# Three Loops on a Strand Face: A Nanobody Against an Adhesin-like Domain

## The two chains and the site

Our target is a surface-adhesin protein E-like domain-containing protein from Nitrospirota, and the sequence shown may be one domain of it. Our binder is a nanobody, a single antibody domain that usually meets its target through three loops. Here are the two chains, each numbered straight along its sequence.

Target sequence: MHAEWVAVEKNNELAGIMTVYVDPDTIRRKGNLVTMWQLIDFMTMQGGRSPSRFSSTKIQKEFDCAEERLRLLAFTNFWGNMGTGEPSGAYVEGGNWVAVEPDSINQALWEVACNKQ

Starting binder sequence: QVQLVESGGGLVQAGGSLRLSCAASGNISSINVMGWYRQTPGSQRELVATIAANGGYDAGNTNYVDSVKGRFTISGDNAKNTVYLQMSSLKPEDTAVYYCNLLDYRRILLGETRYWGQGTQVTVSS

Predicted complex (target, then binder):
């Protein structure tokens, strides 16, 4: 199974720092609830001390297409860019629901997850 | 919620120096990126410099726009959650409002946008 990361265009605020990608093949729907994987790829390596440094993070979120909200389900940090190299941690987050803010990266992600273009 | 307070702007002659400060307060993740942008009237904000943190600011994890390389240095004080922009060899074209900016790792995971300060004026006279 091949992951295909598609960049989410959110210019100006993230330029030169990071790029956010989605994997549309990971979209799973149960009524109004949708899960989808994203990837954050950093321009510079993050973390303070080796070997806990990382250059990218894969993130699973759940989107509520009826209430325009989302929550974090899980994330994993990777030493390499674009989700490559050794994982430097994996976290399961029972996150609270947060509203989709106008003009945010979460709005762009929600629109992809909920087919609202 | 997070607040960013810039200080250290002012009027300085060309060739002079200024040190800008940005104090961050609130619930801030140990993994974050702070930086400086600047803006002149009628233009978009321009990236100036950034510094990344994971439990502390890392002087080896910085980025600069080409026009300030060798003249400006970004640094941080971990104890105060404060970053500094040391500006040297200032030129009239460095005149702008300088804005502090924060990207917080946990807030990025939740999809929140950047936090901005109110800005501080830097004026470089010839």
């Amino acid at each position: 199974m091949h992951a295909e990361w598609v960049a989410v265009e959110k210019n100006n605020e993230l330029a030169g720092i990071m790029t956010v990608y989605v994997d549309p093949d990971t979209i799973r729907r149960k009524g109004n609830l949708v899960t989808m994987w994203q990837l954050i790829d950093f321009m510079t390596m993050q973390g303070g001390r080796s070997p806990s440094r990382f250059s990218s993070t894969k993130i699973q979120k759940e989107f509520d297409c009826a209430e325009e909200r989302l929550r974090l389900l899980a994330f994993t940090n990777f030493w390499g860019n674009m989700g490559t190299g050794e994982p430097s941690g994996a976290y399961v987050e029972g996150g609270n629901w947060v509203a989709v803010e106008p003009d945010s990266i979460n709005q762009a992600l929600w629109e992809v997850a909920c087919n609202k273009q | 919620q997070v607040q960013l307070v810039e200080s250290g702007g002012g009027l300085v002659q060309a060739g002079g120096s200024l040190r800008l400060s940005c104090a961050a307060s609130g619930n801030i993740s140990s993994i974050n990126v702070m930086g400086w942008y600047r803006q002149t009237p009628g233009s978009q904000r321009e990236l100036v410099a950034t510094i990344a943190a994971n439990g502390g600011y890392d002087a080896g994890n910085t980025n600069y726009v080409d026009s300030v390389k060798g003249r400006f240095t970004i640094s941080g004080d971990n104890a105060k959650n404060t970053v500094y922009l040391q500006m040297s060899s200032l030129k009239p074209e460095d005149t702008a409002v300088y804005y502090c900016n924060l990207l917080d790792y946990r807030r990025i995971l939740l999809g929140e946008t950047r936090y901005w300060g109110q800005g501080t004026q830097v004026t470089v006279s010839s």

Every structure and every effect on binding described here is inferred by computer; none has been observed in an experiment.

Now the site. The target offers a face of strands with nonpolar side chains, among them I40, F42, I59, L72 and F75. Beside it lie L14 and I17, and a loop running through M45, Q46, G47 and G48. Glycines have no side chain to speak of, so a binder there meets mostly backbone. Two acids, E13 and E93, add negative charge.

The starting binder has no modelled placement we can trust, so its contacts are unknown. Each trial changes the best design so far, and a change is kept only if it ranks higher. Try guessing each outcome as the replacement is named.

## The third loop

Trial 1 makes two replacements in the binder's third loop, Y105→I and R114→H. The pair is inferior by the score, and the starting design stays in place. Neither version settles into a reliable pose, so no contact can be compared. One plausible inference is that isoleucine costs the binder tyrosine's aromatic ring and hydroxyl, but R114 changes too, and the blame can't be divided.

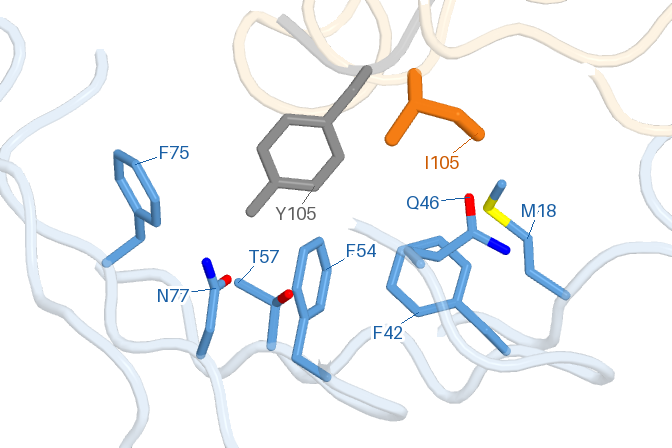
Close-up of the Y105→I replacement, with the old side chain gray, the new one orange and the target's residues, including F42, F54, T57, F75 and N77, in blue. Only one of the repeated predictions is pictured each time, with dashes for its possible hydrogen bonds; some don't hold up in repeat predictions, and the text doesn't count them.

Trial 2 keeps Y105→I but pairs it with N54→D in the second loop. It too is inferior by the score, so neither replacement is carried forward. The new aspartate brings a negative charge, the isoleucine removes a ring, and the pose is again too uncertain to say which matters.

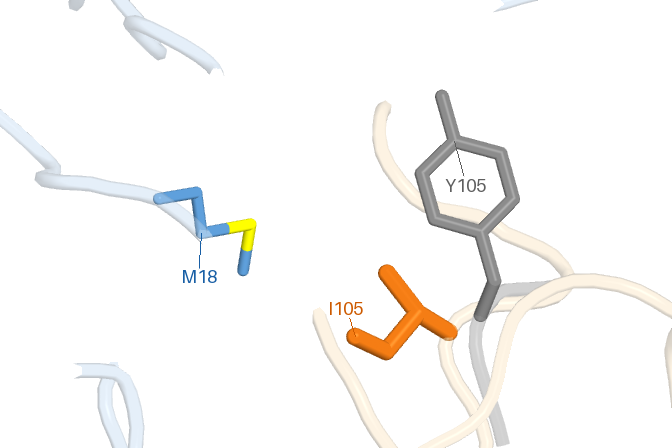
Close-up of the Y105→I replacement in the second trial, with the old binder laid onto the new pose and the target's M18 drawn.

Trial 3 tests position 105 by itself, with Y105→N. By the score this is inferior as well, and the best design so far is unchanged. Here a single replacement carries the whole effect. Asparagine can still form hydrogen bonds but has no aromatic ring, so the ring is probably part of what tyrosine contributes. No dependable contacts are available to confirm it.

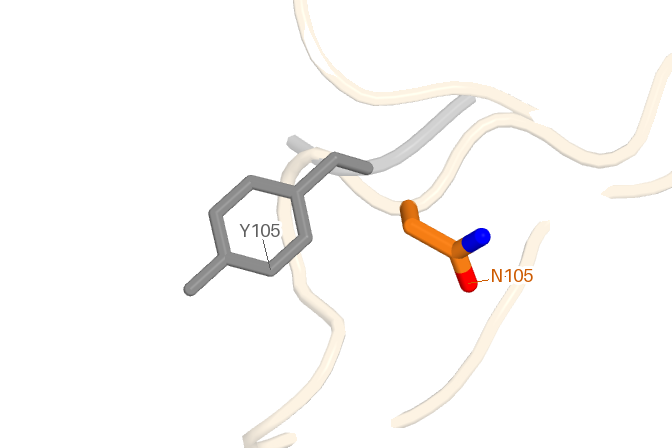
Close-up of the Y105→N replacement, with the old binder laid onto the new pose and no target residue close enough to be drawn.

Trial 4 moves to the far end of the loop with G111→A and R114→T. This pair is expected to hurt, and it is set aside. Alanine adds a methyl group where glycine had none, while threonine is shorter than arginine and uncharged. Without a settled pose, the contacts don't explain the result.

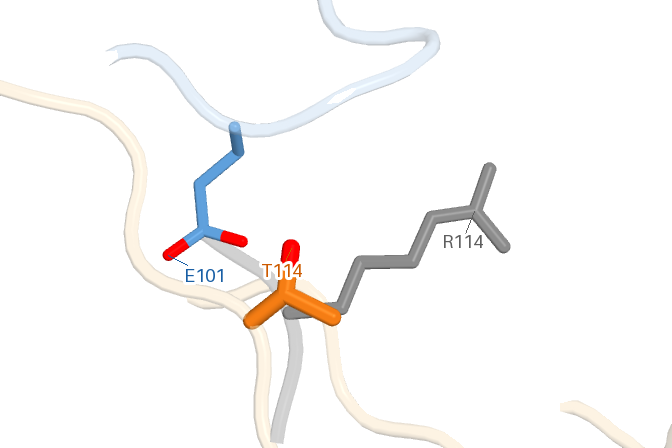
Close-up of the R114→T replacement, with the old binder laid onto the new pose and the target's E101 drawn.

Trial 5 visits the same two positions with G111→Q and R114→Q. Again the score is inferior, and the best design so far stands. Both new side chains are polar and uncharged, and glutamine is much larger than glycine. Since the two change together and the pose is unreliable, neither can be singled out.

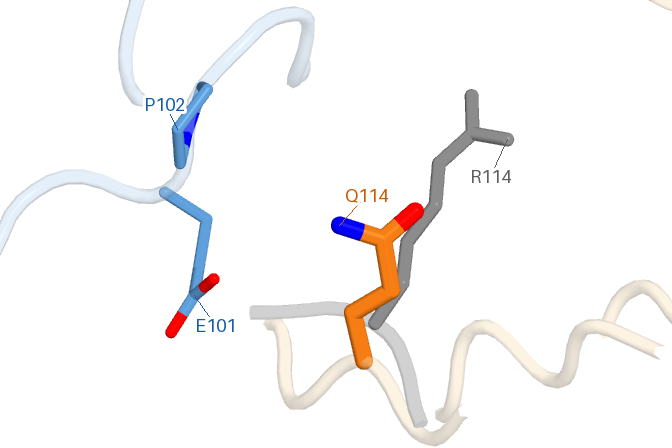
Close-up of the R114→Q replacement, with the old binder laid onto the new pose and the target's E101 and P102 drawn.

Trial 6 is a single replacement, L103→M. It comes out level by the score, so the leucine is retained. That is a mild result for a mild change: both side chains are nonpolar and similar in size, which may be why the model hardly distinguishes them. The contacts of either version remain unresolved.

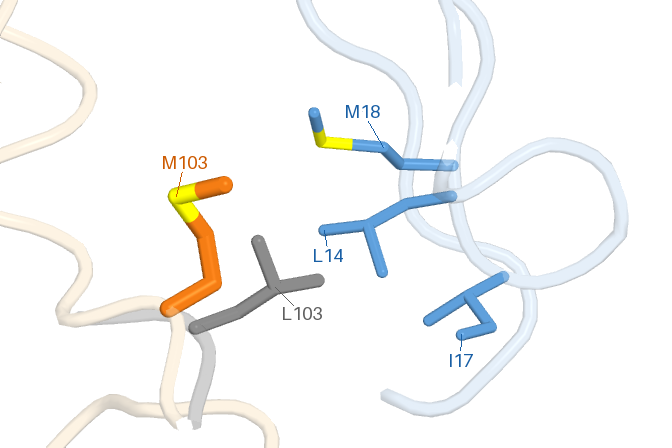
Close-up of the L103→M replacement, with the target's L14, I17 and M18 drawn.

Trial 7 combines L110→P with R114→M. The outcome is inferior by the score, and both original residues stay. Proline restricts the backbone, which could disturb a loop, while methionine swaps a charge for a flexible nonpolar chain. The prediction gives no firm contacts for either residue, so the cause stays open.

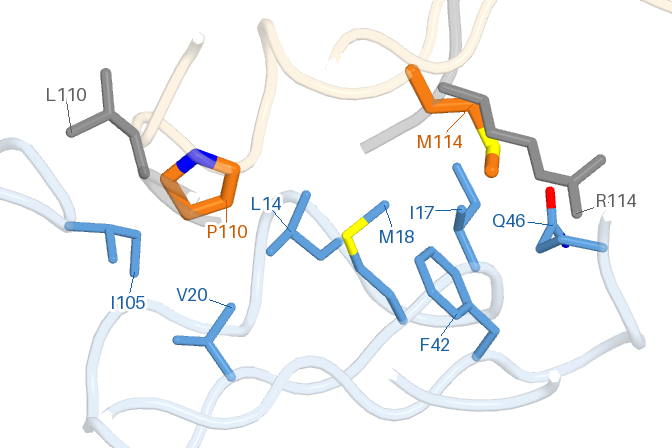
Close-up of the L110→P and R114→M replacements, with the old binder laid onto the new pose and target residues including L14, I17, M18 and F42 drawn.

Trial 8 isolates position 114 with R114→W. This is expected to hurt, and arginine remains. Tryptophan is large, aromatic and nonpolar, yet a big nonpolar surface evidently isn't enough to raise the score here. Its bulk may be the difficulty, though no trustworthy pose shows a clash.

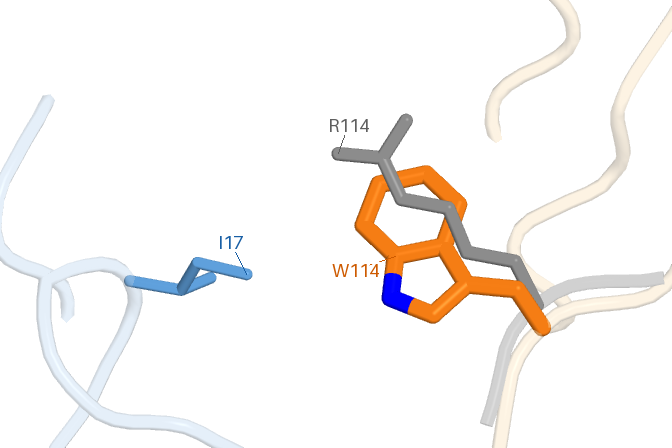
Close-up of the R114→W replacement, with the old binder laid onto the new pose and the target's I17 drawn.

Trial 9 is L110→K, also alone. By the score it is about even, so the change isn't adopted. This time the model does show a contact: the binder's K110 forms a salt bridge with the target's E93, positive against negative. What leucine did there beforehand is unresolved, so we can't say what the new bridge replaces, only that it brings no net gain.

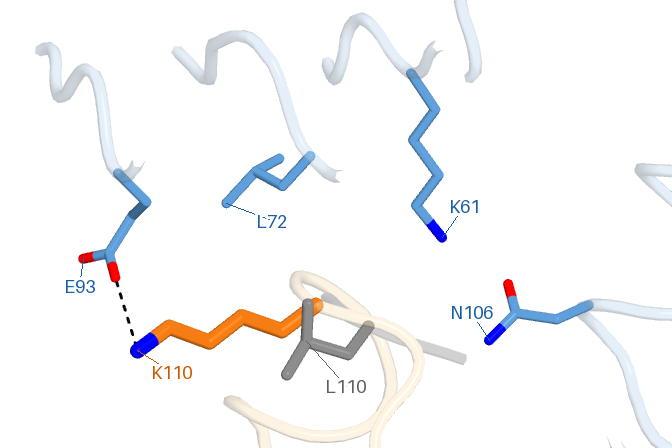
Close-up of the L110→K replacement, with the target's K61, L72, E93 and N106 drawn.

Trial 10 changes two neighbors, Y105→I and R106→P. The pair is inferior by the score, and the starting design is still the one to beat. Besides the lost ring at 105, proline removes the positive charge of R106, which might have served near an acidic residue. Both ideas are inferences, since the poses remain unclear.

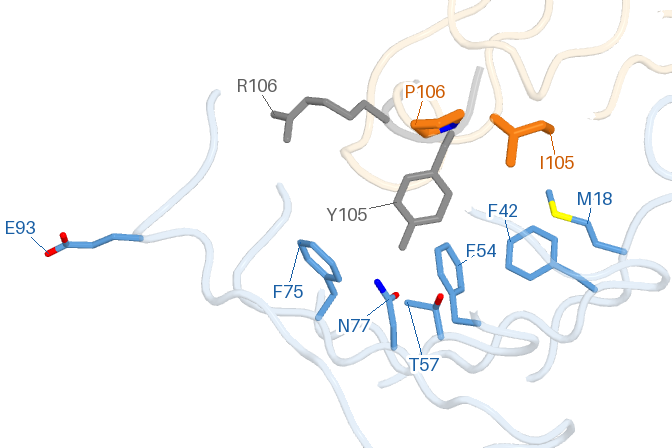
Close-up of the Y105→I and R106→P replacements, with target residues including F42, F54, F75, N77 and E93 drawn.

## Where the second and third loops meet the target

Trial 11 joins N54→D in the second loop with R114→P in the third. The result is far superior by the score, and both replacements are carried forward. A clear interface now appears: the binder's D54 lies against the target's G47 and G48, and its P114 rests on L14. Proline's compact nonpolar side chain plausibly suits that leucine, but the gain belongs to the pair, because neither change was tried alone.

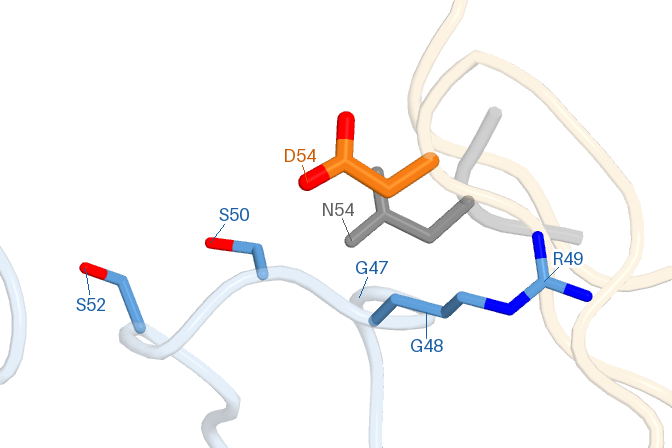
Close-up of the N54→D replacement, with the target's G47, G48, R49, S50 and S52 drawn.

Trial 12 returns to position 103, now with L103→Y. It is far inferior by the score, and leucine stays. In the best design so far, L103 nestles against the target's I17 and F42. Tyrosine turns instead to L14, I17 and M18, and contacts elsewhere disappear: I31 with F54, Y37 with I17, and the salt bridge from the binder's D58 to the target's R53. A larger, partly polar ring probably fits this nonpolar spot poorly.

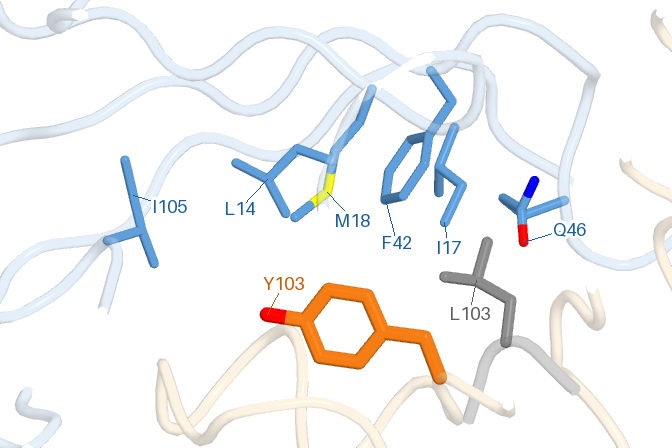
Close-up of the L103→Y replacement, with target residues including L14, I17, M18 and F42 drawn.

Trial 13 is A52→N in the second loop. It is superior by the score and becomes part of the best design so far. Alanine made only slight contact with the target's M45 and G47; the side chain of N52 now hydrogen-bonds to the backbone of both. The trade isn't free, since I31 leaves F54, D54 leaves G47, and D58 loses its bridge to R53. In return, L110 reaches L72, T113 reaches L14, and P114 adds I17. The new polar side chain likely suits the exposed backbone.

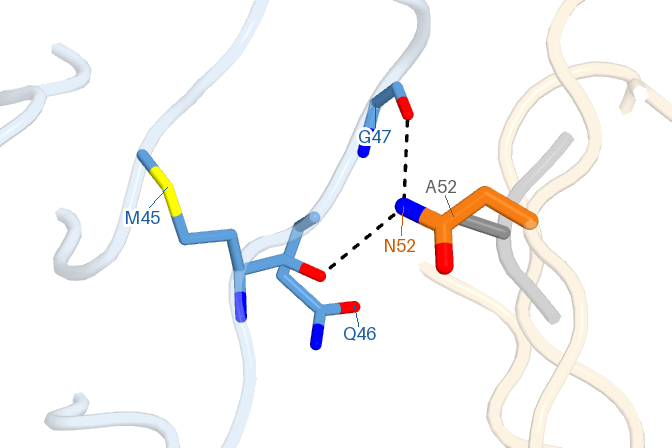
Close-up of the A52→N replacement, with the target's M45, Q46 and G47 drawn.

Trial 14 tries L103→H. By the score this is far inferior, and leucine is kept once more. Histidine holds on to the target's I17 and gains a hydrogen bond to Q46, but gives up F42, while T113 lets go of L14. The likely reason is polarity: a polar ring replaces a nonpolar chain on a mostly nonpolar patch.

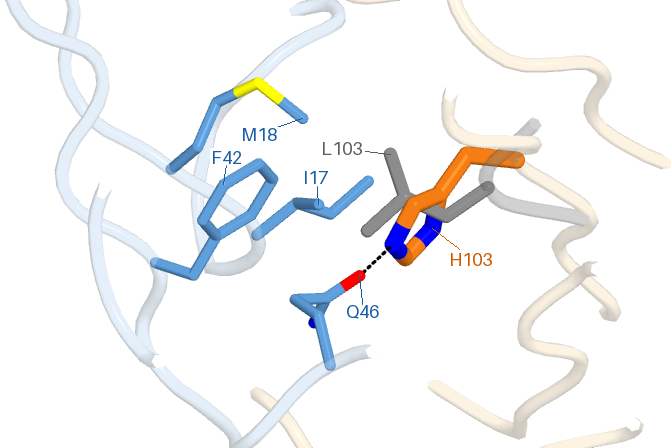
Close-up of the L103→H replacement, with the target's I17, M18, F42 and Q46 drawn.

## The first loop and its neighbors

Trial 15 pairs I31→L in the first loop with L110→R in the third. It is expected to hurt, and neither replacement is kept. The binder's L31 gains a firmer hold on the target's G47. R110 keeps the hydrogen bond from its own backbone to N106, but the nonpolar contact with L72 is gone, as are those of T113 with L14 and P114 with I17. A charged chain is probably a poor substitute beside L72, though the two changes can't be separated.

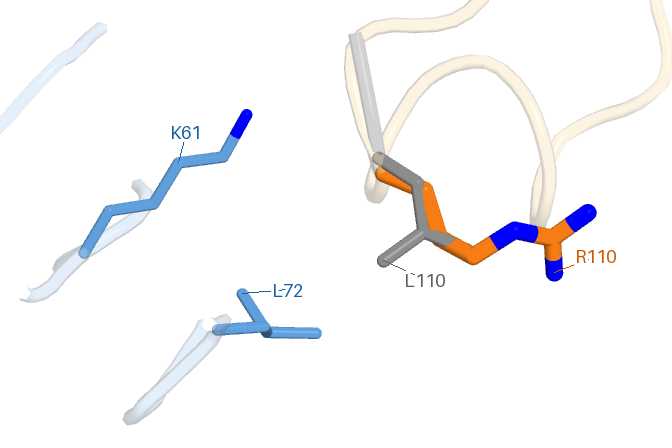
Close-up of the L110→R replacement, with the target's K61 and L72 drawn.

Trial 16 alters both positions from the earlier pair, with D54→K and P114→I. The score is far inferior, so aspartate and proline remain. K54 has only a light touch on the target's G48 and S52, where D54 sat against G48. I114 keeps L14 and I17 and even adds M18, yet L103 loses F42, L110 loses L72, and T113 loses L14. The cost seems to lie in the neighbors, and which replacement causes it is unknown.

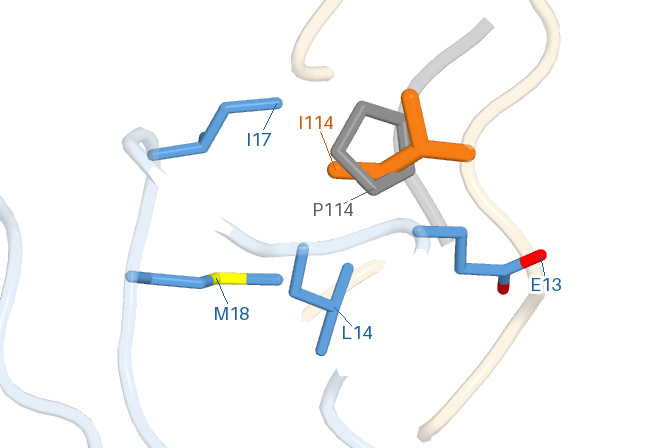
Close-up of the P114→I replacement, with the target's E13, L14, I17 and M18 drawn.

Trial 17 brings V33→T in the first loop and A53→S in the second. The pair is superior by the score, and both are carried forward. V33 barely met the target's Q46, whereas T33 hydrogen-bonds to it, a sensible match of polar with polar. Position 53 makes no lasting contact before or after. That makes T33 the likelier contributor, but no variant tests it alone.

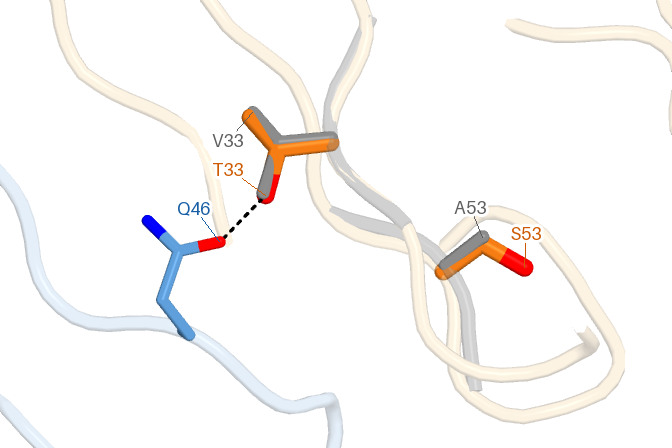
Close-up of the V33→T and A53→S replacements, with the target's Q46 drawn.

Trial 18 combines G111→L with P114→I. It is far inferior by the score, and the best design so far is untouched. L111 gains nonpolar contacts with the target's V20, I40 and I105, and I31, D54 and N63 pick up new partners. Against that, I114 drops I17, L103 drops F42, N61 loses its hydrogen bond to the backbone of G48, and Y105 loses its bond to T57. Larger side chains at both positions may push the loop out of place.

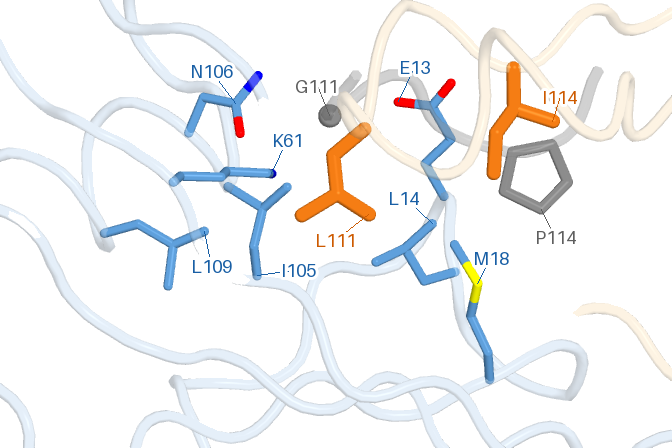
Close-up of the G111→L and P114→I replacements, with target residues including L14, M18, K61 and I105 drawn.

## The best design and its interface

The overall best is the design from trial 17, carrying T33, N52, S53, D54 and P114. It is far superior to the starting binder by the score, and its modelled interface is well defined.

Best binder sequence: QVQLVESGGGLVQAGGSLRLSCAASGNISSINTMGWYRQTPGSQRELVATINSDGGYDAGNTNYVDSVKGRFTISGDNAKNTVYLQMSSLKPEDTAVYYCNLLDYRRILLGETPYWGQGTQVTVSS

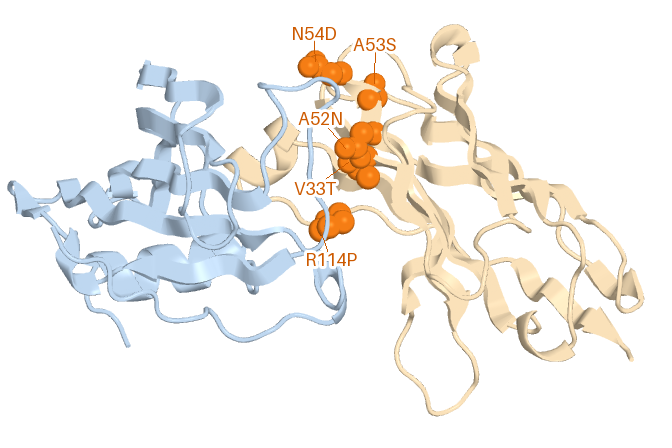
The whole complex, with the target pale blue, the binder pale orange, and the side chains that differ from the start shown as orange spheres.

## What this target wants from a binder

The predictions favor a third loop that is mostly nonpolar, with a few well-placed polar groups. At 103, keep a nonpolar chain for the target's I17 and F42: leucine and methionine score alike, while tyrosine and histidine are far inferior. At 105, keep tyrosine. In the best design it lies against F42, F54 and F75 and hydrogen-bonds to T57 and N77; asparagine alone is expected to hurt, and isoleucine fails in each pairing tried.

R106 is worth keeping for its salt bridge to E93, though its only replacement came with a change at 105. I108 and L109 cover more of the nonpolar strands and were never varied. Leucine at 110 suits L72; lysine is about even there, while arginine and proline appear only in inferior pairs.

At 111, glycine is the cautious choice, since alanine, glutamine and leucine all sit in losing pairs. At 114, proline is favored against L14 and I17, but its gain arrived together with D54. Tryptophan alone is expected to hurt, so nonpolar character by itself is not the rule.

Along the target's glycine loop, the predictions favor small polar side chains. N52 has the clearest support, as a single replacement that bonds to the backbone of M45 and G47. T33 is a promising partner for Q46, with the doubt that S53 came too. D54 is favored less surely, because it has never been tested alone and lysine there was tried only alongside a change at 114.

What to avoid, then, is a polar ring at 103, the loss of tyrosine at 105, and bulk at 111 or 114. And count the neighbors' contacts as well: several inferior replacements gain a contact of their own while others nearby are lost.